# Pairing with the β-strands of a Sphingomonas pilus chaperone

An open β-strand poses two chemical problems at once: its backbone needs hydrogen-bond partners in register, and its side chains, here a mix of hydrophobic residues and arginines, need compatible neighbours. The target is a pili assembly chaperone N-terminal domain-containing protein from Sphingomonas, and the design is a 77-residue minibinder. All structures and outcomes here are model predictions, plausible but untested by experiment.

Target: MAGGYGVVLATGIAPLQAQSLSVSPVTFNLAASQQATSLTVRNDGAEETVVQIRPFAWTQQPEDVLAPAGDVVVSPRIVTIPPHSNQVFRVLVRHKATSKELTYRLILDQIPRASEPGAVRMVLRISMPIFVEPVAPANPGVRIRLAHRDGDTVLVLENPGARHETLRNVVLRDTNGAPIAIKNGGSPYLLAGATRELPVQDMLVQPAVDGRYRLTMEGGKGPITVALAR

Starting binder: MKPVAEATLKWRVENDNLYVELEDIHPSDEEIDDDEVELELDWYKITLKKDGTVKVEPTEKFEEFKKKMEEKLKERR

The predicted pose of the binder on its target:
């Protein structure tokens, strides 16, 4: 009944039924004067696939929040893509940014077909950021501090600027240079005007004797090193 | 410097079909040095190309899992 060995001989049928997508681009950076862009999805697989694209307004409060985006139009919204074919989706952002960057996400969903009883299918969802440049001047910088909440220590990151910051390789160190564990399970983005909190997971973390910590992280414009006071 | 792509793997059963969902892929906007970077997990391979293209494809291991599971589902019916 398990018959898997004979079937596992991989007669070459599995590659013909493999579901594979190529998506380009996967991050959208629109200039202040730009309201239109496009997304190309190629079905690299042997079967047709149904793809749906939905736009969402994206904020951080402090966690990522997606809400329906009435000011973003995607055409088509849903389409069947034949094997080895591509489809262009046009994206229009109806509003322009003013004092700070507008942020959205396009969510691509692969819609499964229930055409065969007992099928196993890989279903894909891709969340792609859209950043619309403001007309405001650059004002880079992340304000960073330690805070204590309910007996826990959190790293508070605040972006007062008009544009998002990309957070990579965030490391908190004590005065001896030893790394202190930080829980970072979220998006790498810190949106304009947003505040995020990252829990410091090691409860043994106390202020150093001289009360200073060092934070290093990779930003979109290179490394950021900040000395933190207790 | 590694590209950060986050993904969630979920399973669901709907109308006697098993769906293996690769959800919420959050590709990085970080520039990569190589022409492409591959992340191969048990059931899928994610390729991030320098031109901003992301390709997602099943692995041989997934195809083996798929085959075995489909046989199992058909036996129940």
């Amino acid at each position: 009944m398990a018959g898997g060995y004979g079937v596992v001989l991989a007669t070459g049928i599995a590659p013909l039924q493999a579901q594979s997508l190529s998506v380009s681009p996967v991050t959208f950076n629109l200039a202040a004067s730009q309201q239109a862009t496009s997304l190309t999805v190629r079905n690299d697989g042997a079967e047709e696939t149904v793809v749906q694209i939905r736009p969402f307004a994206w904020t951080q409060q402090p966690e990522d929040v997606l809400a329906p985006a009435g000011d973003v139009v995607v055409s088509p919204r849903i389409v069947t893509i034949p094997p080895h074919s591509n489809q262009v989706f046009r994206v229009l952002v109806r509003h322009k940014a003013t004092s700070k960057e507008l942020t959205y996400r396009l969510i691509l969903d692969q819609i499964p077909r229930a055409s065969e009883p007992g099928a196993v299918r890989m279903v894909l969802r891709i969340s792609m950021p859209i950043f619309v440049e403001p007309v405001a001047p650059a004002n880079p910088g992340v304000r960073i501090r330690l805070a204590h909440r309910d007996g826990d220590t959190v790293l508070v990151l605040e972006n007062p600027g008009a544009r998002h910051e990309t957070l990579r390789n965030v490391v908190l160190r004590d005065t001896n240079g030893a790394p202190i564990a930080i829980k970072n399970g979220g998006s790498p983005y810190l949106l304009a005007g947003a505040t995020r909190e990252l829990p410091v997971q090691d409860m043994l973390v106390q202020p150093a004797v001289d009360g200073r910590y060092r934070l290093t992280m990779e930003g979109g414009k290179g490394p950021i090193t900040v000395a933190l006071a207790r | 410097m590694k590209p950060v792509a986050e993904a969630t793997l979920k399973w669901r059963v709907e109308n006697d079909n098993l769906y293996v969902e690769l959800e919420d892929i959050h590709p990085s906007d970080e520039e990569i040095d190589d022409d492409e970077v591959e992340l191969e997990l048990d059931w899928y391979k994610i390729t991030l190309k320098k031109d901003g293209t992301v390709k997602v494809e099943p692995t041989e291991k997934f195809e083996e899992f798929k085959k075995k599971m489909e046989e199992k589902l058909k036996e129940r019916r």

The binder's second strand pairs with target residues A119 to S127, its fifth strand pairs with target L21 and V23, and its helix covers target V120. Each step mutates the template, the best design so far, which stays the same unless a replacement is stated. Residues belong to the binder unless labelled as the target's.

## The second strand and its neighbours

Step 1 is N17→L/V20→M/K66→M. N17 hydrogen-bonds to the backbone of target G118 and A119, V20 pairs with target R121 and V123, and K66 rests on target V120. The combination is predicted to destabilize the complex. L17 moves onto target P112 and V123, and M20 pairs further along, with target V123 and R125. Leucine cannot make side-chain hydrogen bonds, which may encourage the slip.

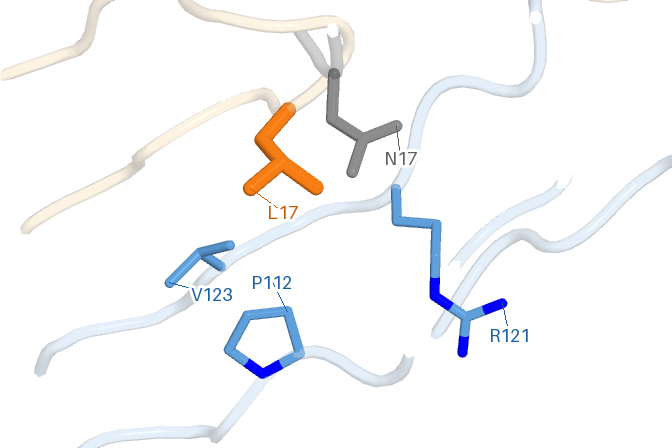
N17→L near target P112, R121 and V123, with the old binder laid onto the new pose, the old side chain gray, the new one orange and target residues blue. Here and below, any dashes link polar atoms that lie close in one sampled model; some don't hold up in repeat predictions, and the text doesn't count them.

Step 2 makes L18→I, at a residue that pairs with target A119 and R121 and touches target V120. The predicted result is a tie. I18 keeps the target V120 and R121 contacts, so either aliphatic shape seems to fit.

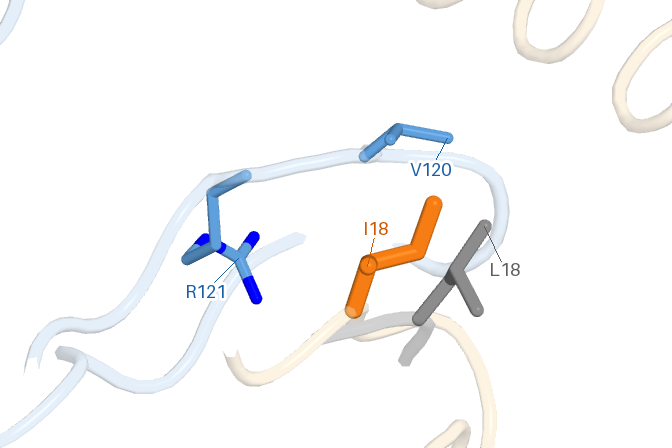
L18→I beside target V120 and R121, with the old binder overlaid.

Step 3 tries L18→I/Y19→I/P27→V. Y19 lies against target P112, R121 and V123, and P27 against target V26 and I126. Performance in silico is about unchanged. The pose shifts, I18 pairs with target R121 and V123, and V27 leaves the interface. A new salt bridge from E6 to target R168 may compensate.

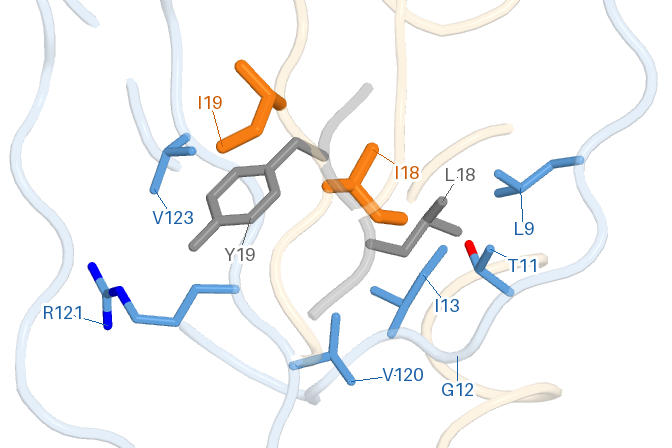
L18→I/Y19→I near target V120, R121 and V123, with the old binder overlaid.

Step 4, N17→D, replaces the amide that binds the backbone of target G118 and A119. Predicted stability holds level. D17 forms a salt bridge with target R121, apparently an even trade for those hydrogen bonds.

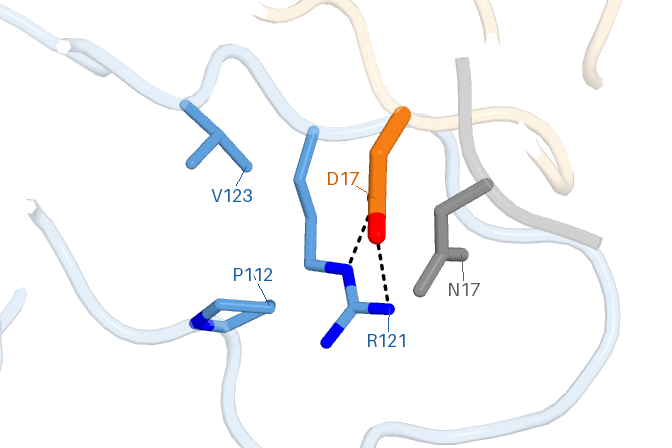
N17→D near target P112, R121 and V123, with the old binder overlaid.

Step 5 is N17→D/V20→L/K67→R, again altering N17 and the strand-paired V20, plus a lysine away from the target. It brings neither a predicted gain nor a loss. The salt bridge to target R121 recurs, L20 touches target M122, and R67 stays uninvolved.

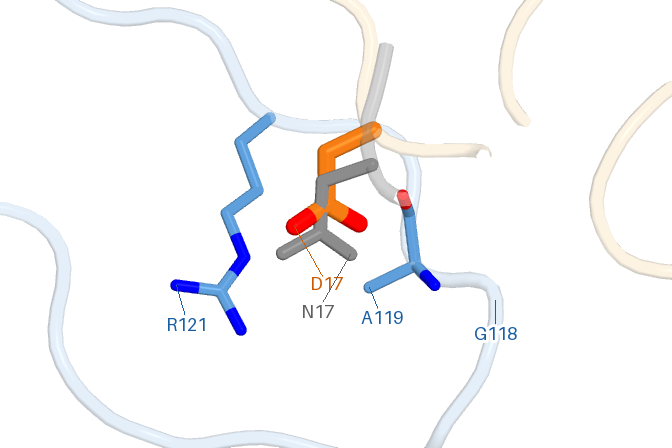
N17→D near target G118, A119 and R121, with the old binder overlaid.

## Where the two binder strands flank the target

Step 6 combines L18→I/Y19→I/V54→L. Across the interface from the first two, V54 pairs with target V23 and touches target V26. This design underperforms in silico. I18 pairs with target R121 and V123, L54 reaches target I126, and F62 loses target V120. Since the isoleucines were tolerated in step 3, the longer leucine is a suspect.

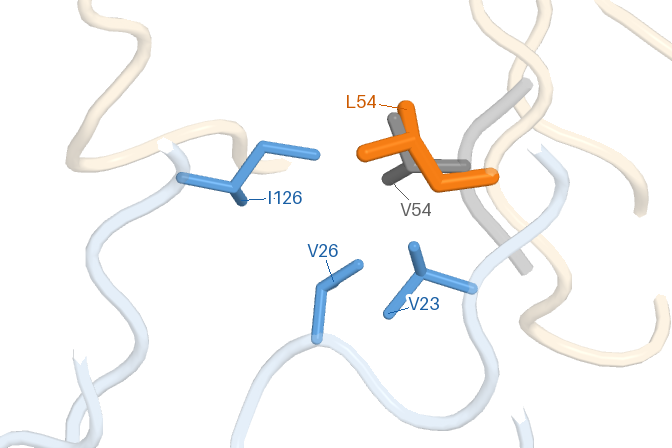
V54→L among target V23, V26 and I126.

Step 7 introduces D16→G/Y19→P/P58→L. D16 bonds to the backbone of target G118, Y19 covers target P112, R121 and V123, and P58 touches target M122. The result is a predicted loss. L58 meets target Q19 and M122, but G16 moves to target R121 and P19 only grazes target V123. Proline lacks a backbone NH and plausibly disrupts the strand.

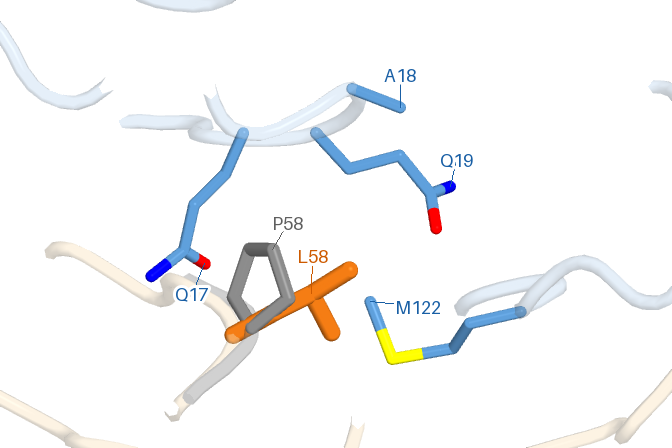
P58→L near target A18, Q19 and M122.

Step 8 is L18→I/Y19→I/E60→K, pairing the changes beside target V120 and V123 with a charge reversal at a helix position that has no steady target contact. It is predicted to stabilize the complex and becomes the template. I18 now retains the original register, I19 packs against target P112 and V123, and K60 remains off the interface. β-branched residues favor strands, but K60 could also contribute indirectly.

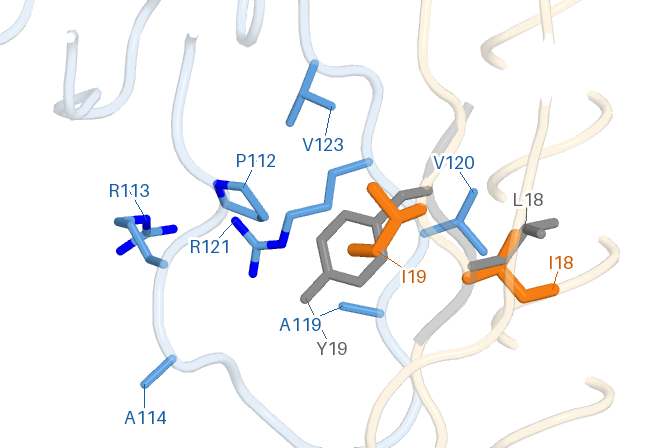
L18→I/Y19→I near target P112, V120, R121 and V123.

Step 9 tests I19→V/E23→W/I25→W. I19 touches target P112 and V123, E23 lies along target R125, and I25 contacts target L124 to S127, including backbone pairing. A large predicted loss follows. V19 keeps only target V123, W23 meets target D64, R105 and S127, and W25 is left skimming target V26 and T27. The pose moves and the bonds to target G118 and A119 vanish, suggesting too much bulk for this register.

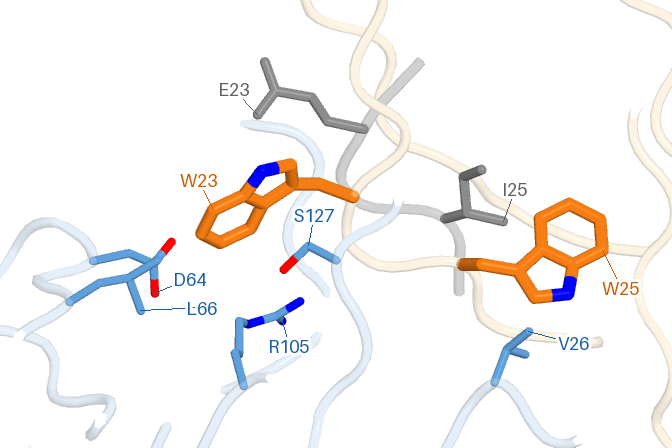
E23→W/I25→W near target V26, D64, R105 and S127, with the old binder overlaid.

Step 10 makes V54→L/V56→I/K66→L. The valines pair with target V23 and L21 and touch target V26 and L124, respectively, while K66 hydrogen-bonds to the backbone of target V120. The design underperforms badly in silico. No reliable pose emerges, so crowding between the strands and loss of the lysine's bond are only guesses.

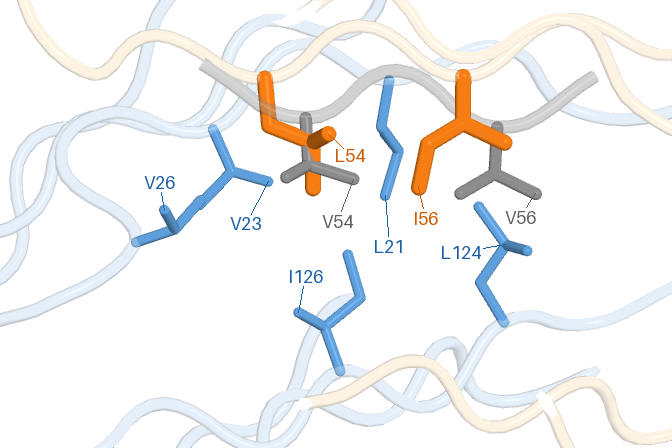
V54→L/V56→I near target L21, V23, V26, L124 and I126.

Step 11 isolates V54→L, opposite target V23 and V26. Alone, it is predicted to destabilize the complex. As in step 6, L54 reaches target I126 while F62 loses target V120. In this template, the added length may nudge the binder out of position.

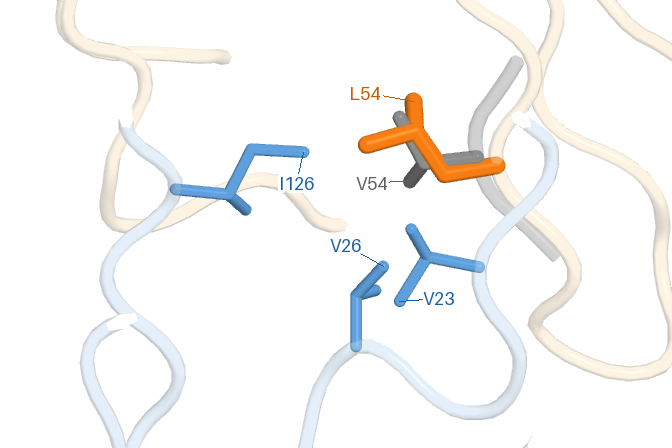
V54→L beside target V23, V26 and I126.

## The binder's outer loops

Step 12, K50→E, reverses a loop charge that makes no lasting target contact. It is a predicted loss. E50 is equally detached, yet the pose shifts, the bonds to target G118 and A119 break, and R12 approaches the like-charged target R125. Local contacts do not explain the movement.

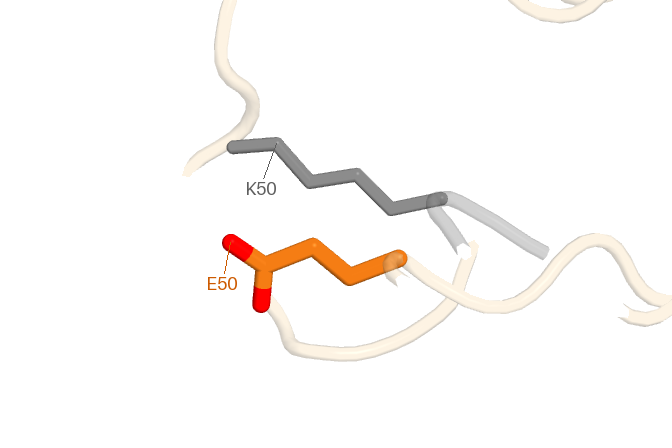
K50→E, with no target residue close enough to draw.

Step 13, A5→W, enlarges another loop residue outside the interface. The variant underperforms in silico. W5 finds no partner, while I25 loses packing with target L124 and R125, so any effect is presumably indirect.

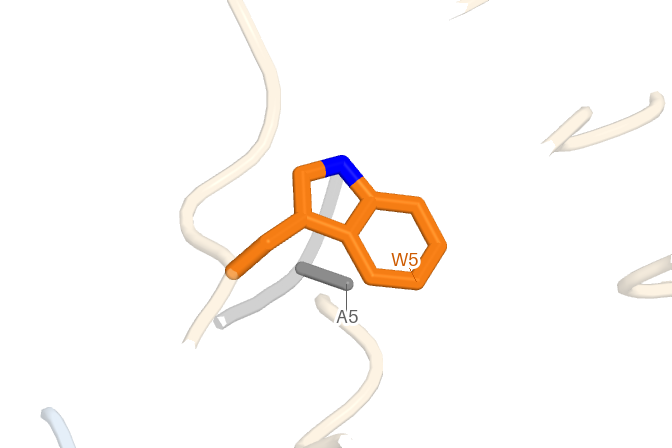
A5→W, with no target residue close enough to draw.

## The hydrophobic row from target V120 to I126

Step 14 is L22→W/I25→V/V54→A. L22 pairs with target V123 and R125 and packs against target L124, I25 covers target L124 to I126, and V54 touches target V26. The set is predicted to destabilize the complex. W22 slides along to pair with target R125 and S127, V25 is nearly detached, and A54 keeps only its backbone pairing. Redistributing bulk seems to pull the strand out of register.

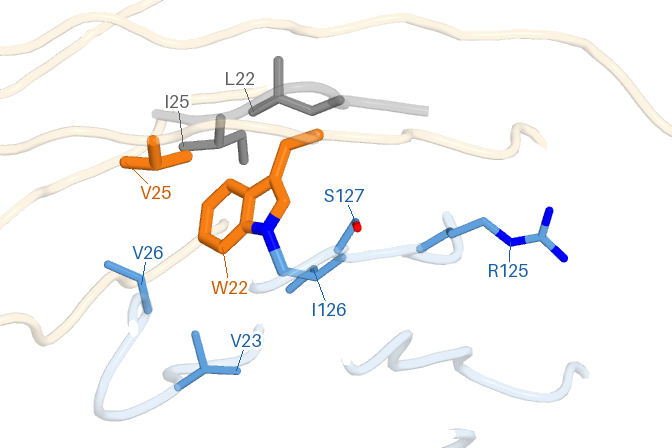
L22→W/I25→V near target V26, R125, I126 and S127, with the old binder overlaid.

Step 15 brings D24→I/V54→L/F62→W. D24 bonds to target R125 through its backbone, V54 sits against target V26, and F62 covers target V120 and M122. This design outperforms the template in silico and replaces it. I24 takes over from I25 in pairing with target R125 and S127 and packs against target I126, which L54 now leaves alone. W62 spans target V120 to M122. Fuller hydrophobic cover probably helps, and may make L54 tolerable, but no single mutation can be credited.

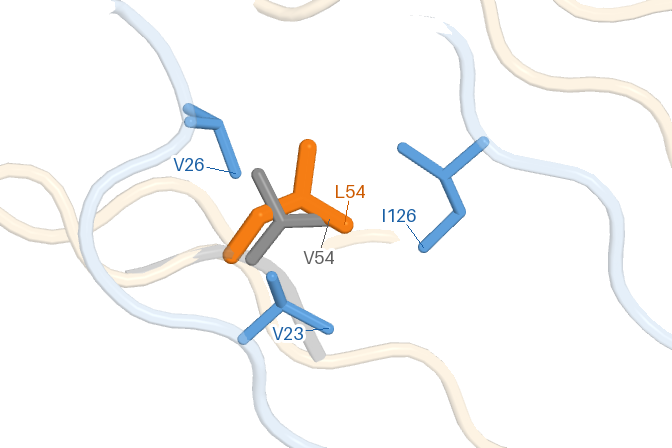
V54→L near target V23, V26 and I126.

Step 16 applies P58→L alone, where the proline now touches target Q19. It yields a predicted gain and is carried forward. L58 pairs with the backbone of target Q19 and packs against it and target M122. Leucine supplies the NH that proline lacks, likely extending the sheet; in step 7, the accompanying mutations may have masked this.

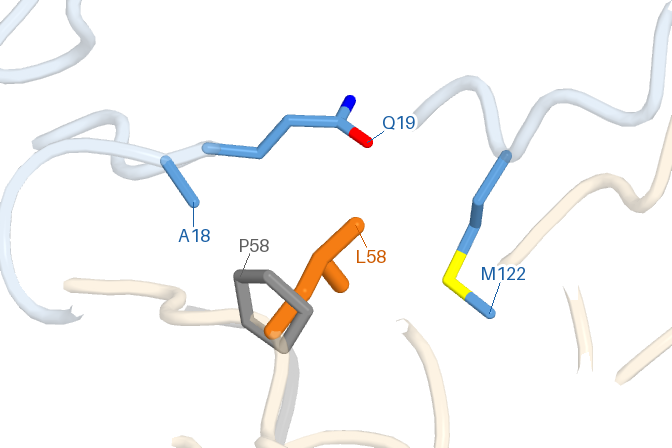
P58→L beside target A18, Q19 and M122.

## The margins of the site

Step 17 is L9→G/I25→L/F65→L. L9 and F65 merely brush target M122 and V120, and I25 rests on target R105 and S127. The complex is predicted to be strongly destabilized. G9 and L65 have no steady target contact, L25 turns to target P188, and K66 loses its bond to target V120. Shrinking L9 and F65 may also undermine the binder's own fold.

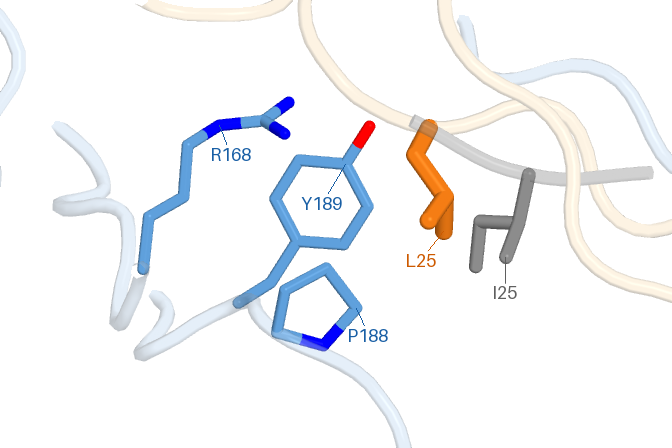
I25→L near target R168, P188 and Y189, with the old binder overlaid.

Step 18, T53→N, alters a residue that packs against and hydrogen-bonds to target S24. The outcome is a predicted loss. N53 keeps the packing without the bond, and D29 loses its bond to target T166. Threonine's hydroxyl and strand preference probably suit this position better.

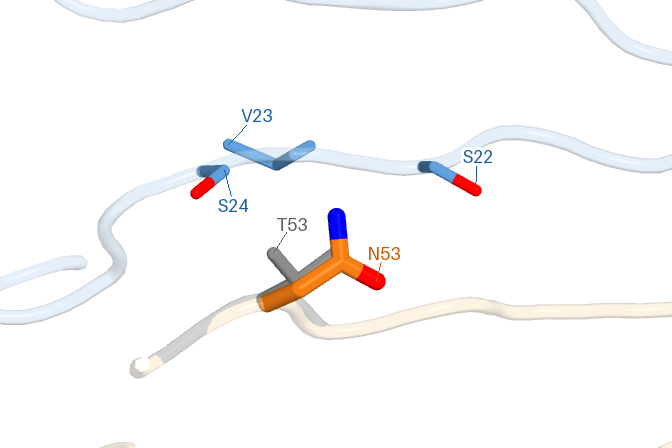
T53→N beside target S22, V23 and S24.

## The whole interface

The best design comes from step 16 and carries L18→I/Y19→I/D24→I/V54→L/P58→L/E60→K/F62→W. It far outperforms the starting binder in silico, and its interface is predicted with confidence.

Final binder: MKPVAEATLKWRVENDNIIVELEIIHPSDEEIDDDEVELELDWYKITLKKDGTLKVELTKKWEEFKKKMEEKLKERR

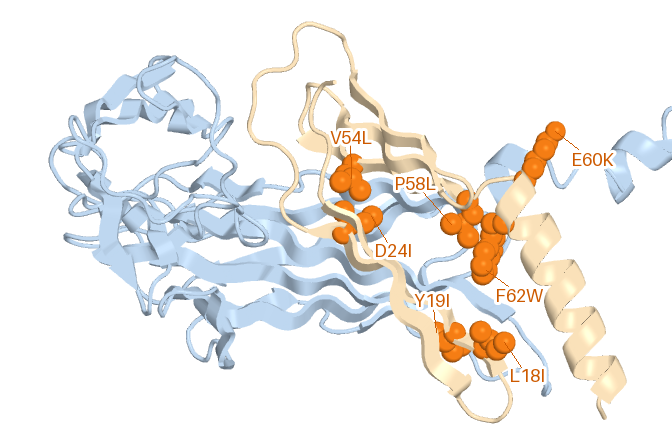
The final complex, with the target pale blue, the binder pale orange and side chains that differ from the start as orange spheres.

The predictions favor backbone pairing on both flanks: binder positions 18, 20, 22 and 24 along target A119 to S127, and 54, 56 and 58 along target V23, L21 and Q19. Medium aliphatic side chains at these positions cover the target's V120, M122, L124, I126 and V26, helped by an aromatic at 62 and isoleucines at 19 and 25. Leucine at 54 depends on its neighbours. At the edges, the favored design keeps N17 and K66 for the backbone of target G118 to V120, T53 for target S24, and D29 for target R168.

The predictions argue against proline within the pairing strands, tryptophan at 22, 23 or 25, and shrinking L9 and F65, though these warnings mostly rest on combined mutations. Even loop changes away from the target can bring a predicted loss, so each substitution is best judged by whether both strands stay in register.